# Designing a minibinder against a Pseudacidovorax Fur family regulator

The target is a Fur family ferric uptake transcriptional regulator from Pseudacidovorax.

Target sequence: MHSTADARSPDWDHVLREHGLRVTRASVAVLGVLSATASALSHDEVLQVCMQDAEQPFDRVTVYRVLDRLTQAGLADRLMGSDGVARFMLHDAHSSQLFECQACHRLVSLPQDAQLQAVLERLNRSLKRRGMQPSESALRIRGTCADCR

Starting binder sequence: GLKERILAAMRDIIEKVKKLPAEPPREALVQLVAMRYRLNKILSDPRVSDRHRRIVAEFNAAVAALEPGVPANLPAALRRMEALAEEFRRAN

Folding the sequences together gives this model.
């Protein structure tokens, strides 16, 4: 995530072009919606926010297609919750570290922690010494969020 | 003008947060995302000054701290949000 002191919105037109995507109002809107929260949002939640835009309501098919294209291009991550519902968030180098609420199934990125990374690296080295080849380290903490307690 | 529209959007968010129940339904949290999205669209106007943008960025951070998984003292968060809206109003 960029510094919180950076007050300007990302240039979504430029970002879309860099990832080989056509710039459309729908793509810009969906990126704007995903950037307005640290939580992962379902298809229907993204659509709900987009439909509240009185200037240009988007239909369901358009929003779903955009979410698929953004995911294929690496601009969004598609995350499966324990409830079986796919949710989407902006791709972030740290989106492999998540909290999941078991009651409402919200997924929230965890802040980066250098001590945690050092421990994971030591574990990976131990696995390699045992002849294993780690390909990915991910952390998901499951529990009950503050709103559901 | 732009300043008044932004201030109104900030105050709408404050009032929504004040009315959240202790266990807000998912729909209320999605409405907060929609309100922040609309605020961010107004801020995209190049006529908005860098000073005003920085105040709203701090406001957005204070709102984001209320999302699930982040412990927050709600009265303190509301006081900060109200202070930032007032700072925005006074800034030229």
């Amino acid at each position: 995530m960029h510094s919180t002191a950076d007050a300007r919105s990302p240039d979504w037109d430029h970002v879309l072009r860099e990832h080989g995507l056509r710039v459309t109002r729908a793509s810009v809107a969906v990126l704007g919606v995903l950037s307005a929260t640290a939580s992962a949002l379902s298809h229907d939640e993204v659509l709900q926010v987009c439909m509240q835009d009185a200037e240009q309501p988007f239909d369901r098919v358009t929003v779903y297609r955009v979410l698929d294209r953004l995911t294929q291009a690496g601009l969004a991550d598609r995350l499966m919750g324990s409830d079986g519902v796919a949710r989407f968030m902006l791709h972030d180098a740290h989106s492999s570290q998540l909290f999941e609420c078991q009651a409402c199934h919200r997924l929230v990125s965890l802040p980066q922690d250098a001590q945690l990374q050092a421990v994971l690296e030591r574990l990976n080295r131990s696995l390699k010494r045992r002849g294993m080849q780690p390909s990915e380290s991910a952390l998901r903490i499951r529990g009950t969020c503050a709103d559901c307690r | 003008g732009l300043k008044e529209r932004i201030l109104a959007a900030m105050r709408d968010i404050i009032e929504k947060v004040k009315k959240l129940p202790a266990e807000p339904p998912r729909e209320a949290l999605v409405q907060l995302v929609a309100m922040r999205y609309r605020l961010n669209k107004i801020l995209s106007d190049p006529r908005v000054s860098d000073r005003h943008r920085r105040i709203v960025a701090e406001f957005n951070a204070a709102v984001a701290a209320l999302e699930p998984g982040v412990p927050a003292n709600l009265p303190a968060a509301l006081r900060r949000m109200e202070a930032l809206a007032e700072e925005f109003r006074r800034a030229n």

All structures and binding effects described here are computed, and none has been checked by experiment.

## The contact faces of helices 2 and 3

The starting binder serves as the reference until a mutant improves on it. The first mutant combines A34->R in helix 2 with R53->Q in helix 3. A34 rests against target V49, and R53 against target A7 and R8. The pair is predicted to be harmless but no help, so the reference stays. R34 keeps the V49 contact and hydrogen-bonds to target Q52, while Q53 bonds to the backbone of target R8. Binder R38 loses its own bond to Q52, so one interaction may simply replace another.

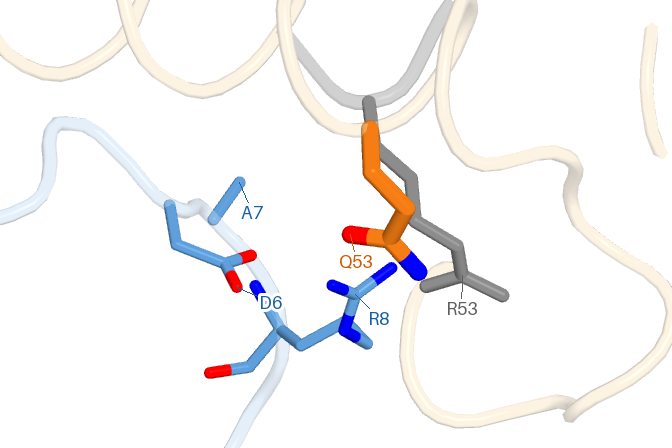
R53->Q is shown near target D6, A7 and R8, with the old side chain gray, the new one orange and target residues blue. Dashes in these pictures mark polar contacts in a single prediction; the discussion ignores those that don't recur across predictions.

The next mutant carries R26->Y and P68->D. In helix 2, R26 forms a salt bridge with target E45 and bonds to the backbone of target A40, close to the target's positive R87 and R106. Loop residue P68 grazes target R106 and V108. This mutant is expected to be a far weaker binder. It has no reliable modeled placement, so contacts cannot show which mutation is responsible.

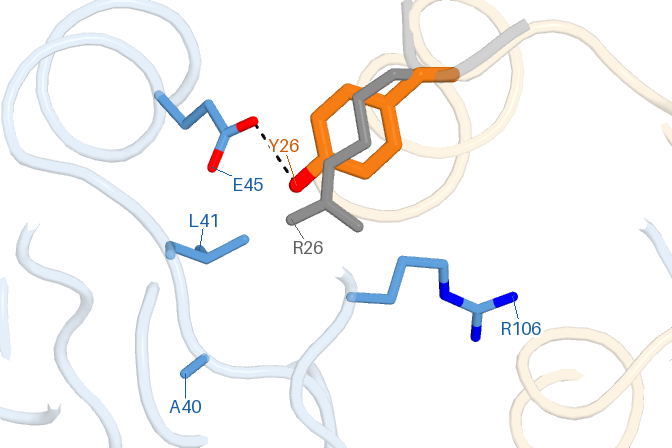
R26->Y is shown with target A40, L41, E45 and R106.

R53->M and E67->L make two helix 3 positions hydrophobic. R53 lies against target A7 and R8, while E67 hydrogen-bonds to target T37, S39 and the backbone of A38. The combination is computed to be unfavorable. M53 keeps the same neighbors, and L67 touches T37 and A38, but a leucine side chain cannot hydrogen-bond. That may explain the decline, along with lost helix 2 bonds to target Q48 and Q52.

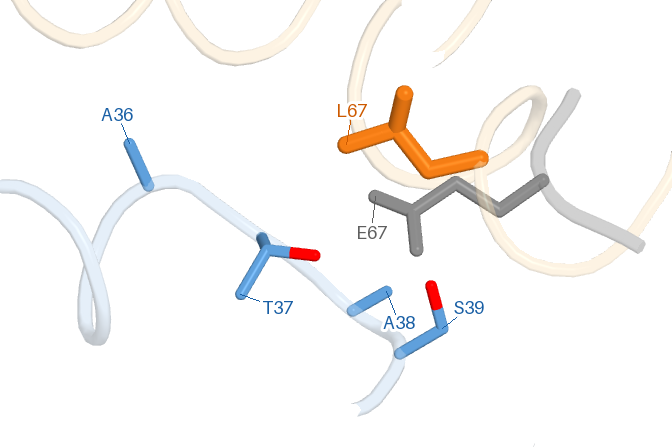
E67->L is shown beside target A36, T37, A38 and S39.

Another helix 3 mutant pairs A57->I, at a position that brushes target T4, with E67->R, replacing the glutamate bonded to the target's T37–S39 loop. It underperforms badly in silico. I57 gains contact with target A7 and R8, but R67 leaves the loop and only skims target R106. The added packing probably cannot repay the lost hydrogen bonds.

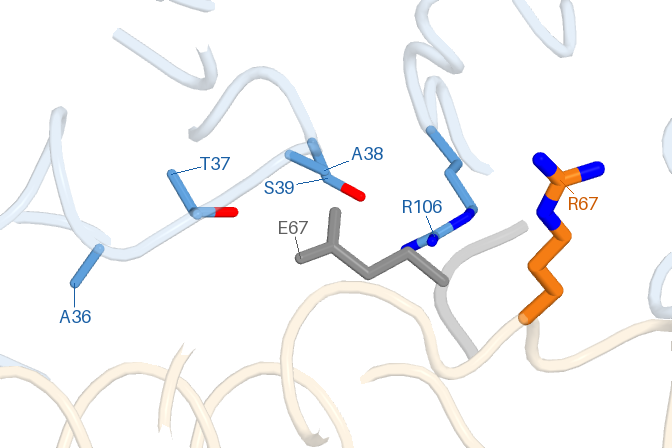
E67->R is shown with target T37, A38, S39 and R106.

## Helix 2 and the neighboring loops

A22->M alters a loop residue in faint contact with target D147, and R38->K replaces the helix 2 arginine bonded to target Q52. Together they are expected to leave affinity about unchanged. Neither new side chain holds a lasting contact with the target, which suggests that the Q52 bond is dispensable.

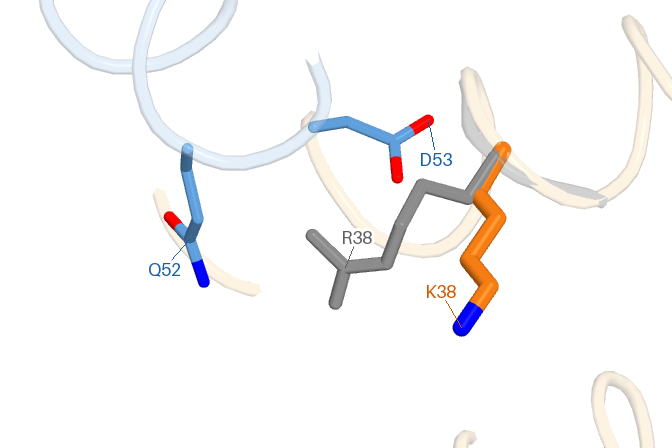
R38->K is shown near target Q52 and D53.

E23->K reverses the charge of a loop residue lying against target D147. It comes with R26->K, at the arginine that engages target E45 and A40. This mutant is expected to be a stronger binder and becomes the reference, carrying both mutations forward. K23 bonds to the backbone of target R149, and K26 to that of target C104, giving up the salt bridge. Removing a negative charge beside D147 plausibly helps, although the two mutations are not separated here.

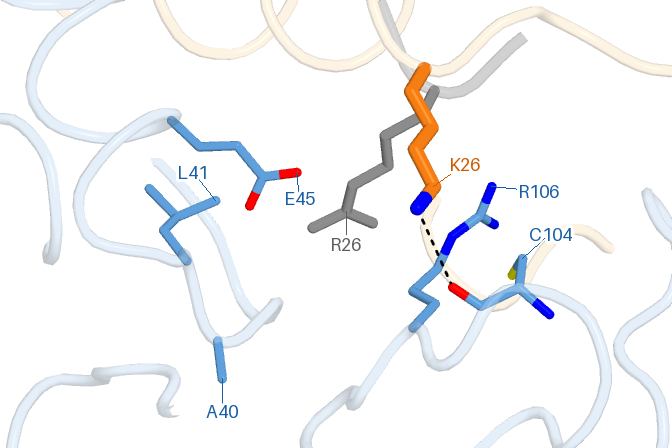
R26->K is shown among target A40, L41, E45, C104 and R106.

On this background, A22->H changes the alanine at the fringe of target D147, and K26->R returns arginine in place of the lysine bonded to target C104. The mutant outperforms the reference in silico and replaces it, so H22, K23 and R26 go forward. H22 makes no persistent contact, but R26 regains the salt bridge with target E45 and leans on C104. Binder P25 now sits against target C104 and D147, and its backbone bonds to target R106. A closer fit at the start of helix 2 may account for the gain.

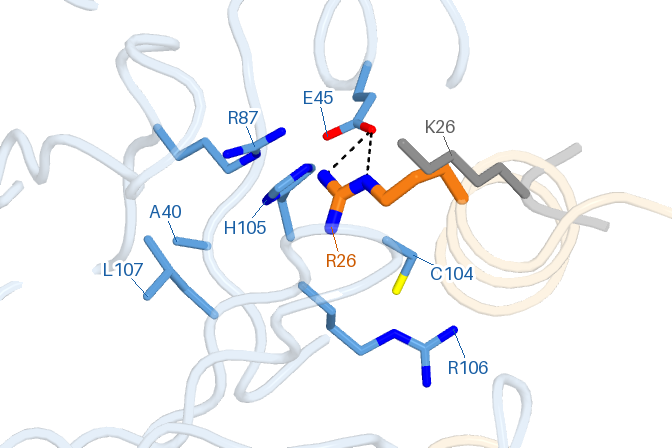
K26->R is shown with target E45, R87, C104 and R106.

S44->N changes a helix 2 serine bonded to target S9, while G69->V changes a loop glycine that grazes target A146 and D147. The pair is computed to be neutral and is not kept. N44 retains the S9 bond and adds one to its backbone, and the V69 backbone bonds to D147. Loss of the bond between binder P25 and target R106 may offset these additions.

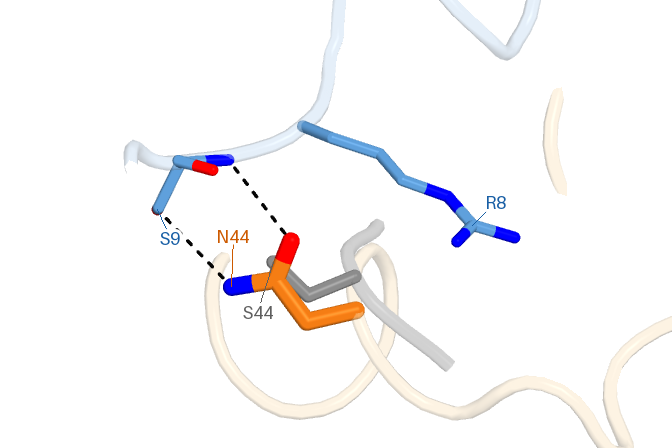
S44->N is shown beside target R8 and S9.

## The central face of helix 2

R26->F and Y37->F place two phenylalanines on helix 2. R26 pairs with target E45, and Y37 covers a nonpolar patch formed by target G32, V33 and V49. The mutations are predicted to be very harmful, and no dependable bound arrangement emerges. The resemblance to the R26->Y mutant suggests that an aromatic ring suits position 26 poorly, but each case includes a second mutation.

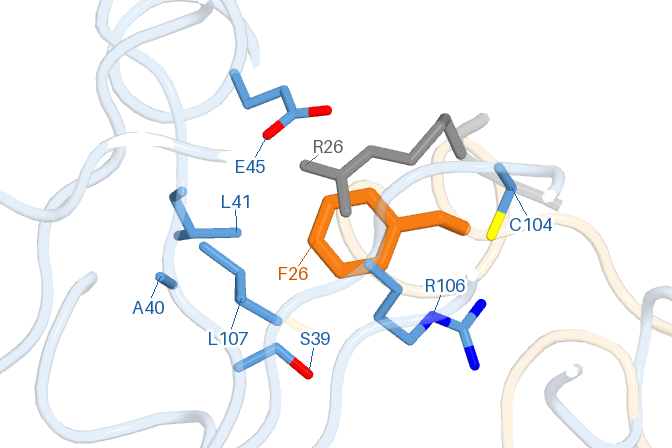
R26->F is overlaid on the reference pose, near target L41, E45, C104 and R106.

The next mutant joins A34->K to R53->F. In the current reference, A34 touches target V49, and R53 sits near the like charge of target R8. The pair is expected to reduce affinity. K34 reaches target Q48, V49 and Q52, and F53 lies against R8, yet binder P25 loses its hold on target C104, R106 and D147. The local gains seem to come at the expense of fit elsewhere.

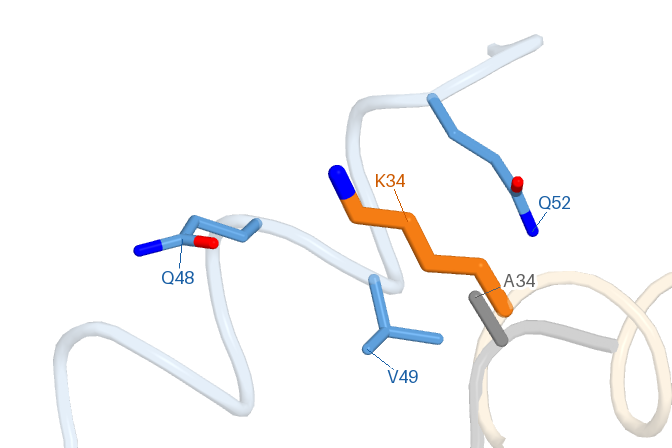
A34->K is shown with target Q48, V49 and Q52.

R26->E reverses the charge facing target E45, R87 and R106, while V33->T adds a hydroxyl where the binder meets target T37, L41 and V49. The mutant performs about as well as the reference in silico and is set aside. E26 only brushes R106, and T33 keeps T37 and V49 but not L41. With both charges nearby on the target, relief from repulsion may balance the lost salt bridge.

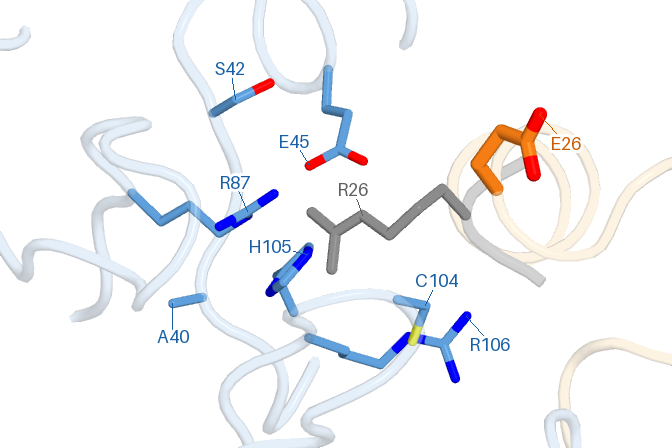
R26->E is shown among target E45, R87, C104 and R106.

## Helices 3 and 4 alongside the central face

R53->K changes the arginine near target R8, and V70->A trims a helix 4 residue whose backbone bonds to target D147. This mutant is expected to be a weaker binder. A70 preserves the backbone bond, while K53 has no stable partner. Binder P25 again loses its contacts, a possible cause that cannot be assigned to either mutation alone.

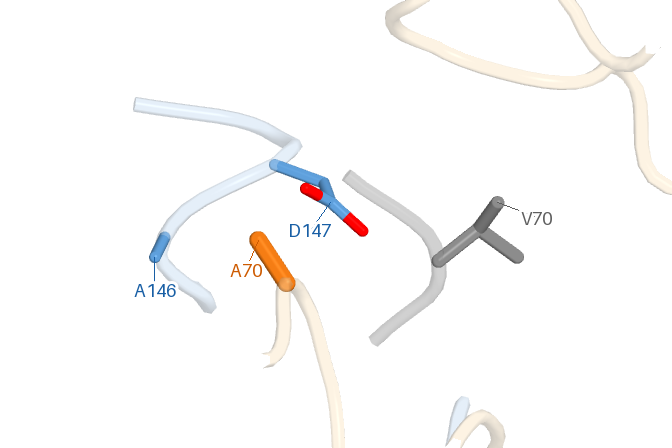
V70->A is shown near target A146 and D147, with the reference binder overlaid on the mutant pose.

E67->L now appears with P71->R. The E67 side chain bonds to target T37 and S39, and P71 in helix 4 scarcely reaches target D147. The combination is predicted to be harmless, without displacing the reference. L67 keeps only its backbone bond to target R106, but R71 bonds to the backbones of target A146, D147 and R149. These new bonds may compensate for those the glutamate supplied.

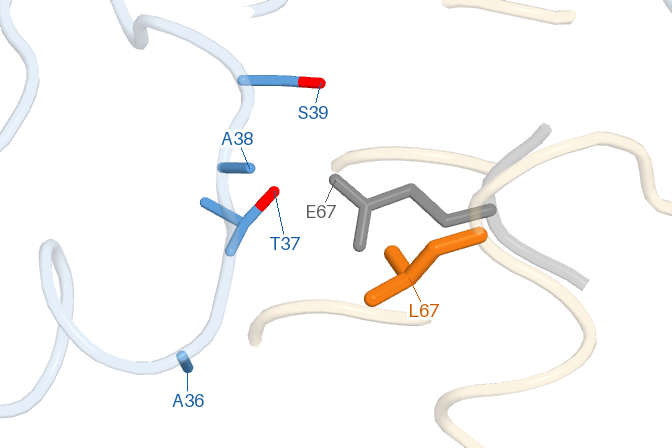
E67->L is shown with target A36, T37, A38 and S39.

Y37->K replaces the ring lying over target G32, V33 and V49, and E67->Q neutralizes the partner of target T37 and S39. The result is computed to be strongly unfavorable, and the mutant cannot be placed on the target with confidence. A charged lysine would plausibly suit the nonpolar patch poorly, and glutamine may accept hydrogen bonds less well than glutamate, but no contacts are available to test either idea.

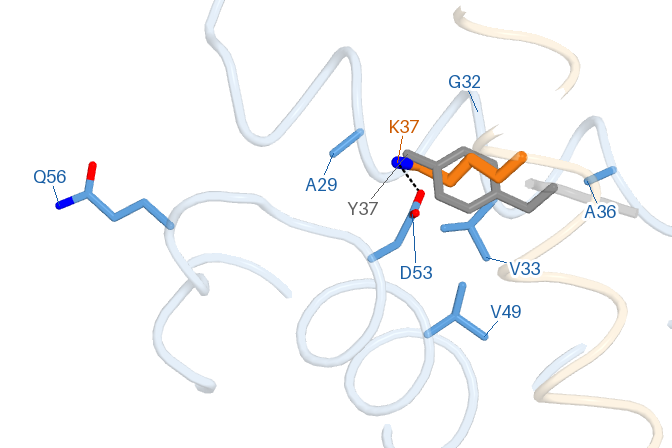
Y37->K is shown near target G32, V33, V49 and D53.

V33->L enlarges the binder residue nestled against target T37, L41 and V49, while E67->A removes the group bonded to target T37 and S39. The pair is expected to reduce affinity sharply. L33 adds contact with target A36, but A67 merely skims target R106, the binder shifts, and its P25 contacts disappear. Extra bulk in the center, loss of the polar anchor, or both could drive the movement.

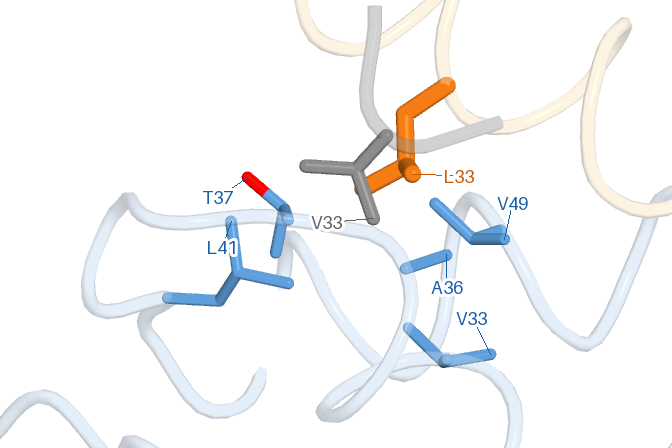
Binder V33->L is shown with target V33, A36, T37, L41 and V49.

## The interface as a whole

The best design is the reference obtained from the A22->H and K26->R mutant, and it is expected to be a far stronger binder than the start. Because position 26 returns to arginine, the net changes are only A22->H and E23->K. Neither is a principal contact in the final model, so they may act by changing how the adjoining helix sits.

Final binder sequence: GLKERILAAMRDIIEKVKKLPHKPPREALVQLVAMRYRLNKILSDPRVSDRHRRIVAEFNAAVAALEPGVPANLPAALRRMEALAEEFRRAN

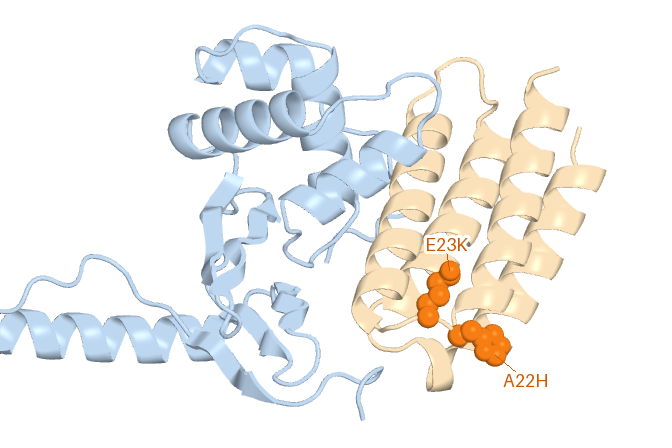
The final complex is shown with the target pale blue, the binder pale orange and side chains that differ from the start as orange spheres.

The predictions favor an interface carried by binder helix 2. Its nonpolar L29, V30, V33 and A34, together with aromatic Y37, cover the target surface around L41 and V49. At one end, binder P25 fits against target C104, D147 and C148, and binder R26 pairs with target E45. Toward the other, binder K41 pairs with target D53, and binder S44 bonds to target S9. Beyond this helix, the models favor H22 and K23 in the preceding loop, a glutamate at 67 to bond with target T37 and S39, and a helix 4 backbone within reach of target D147.

The cautions are less certain because every mutation comes paired with another. Position 26 accommodates flexible charged residues, whereas both mutants with aromatic rings there fare very poorly. Every replacement of E67 accompanies a predicted loss, except when R71 supplies new bonds. The predictions also favor keeping tyrosine at 37, a compact side chain at 33, and arginine or glutamine at 53, and they discourage adding contacts at the price of pulling P25 away from the target.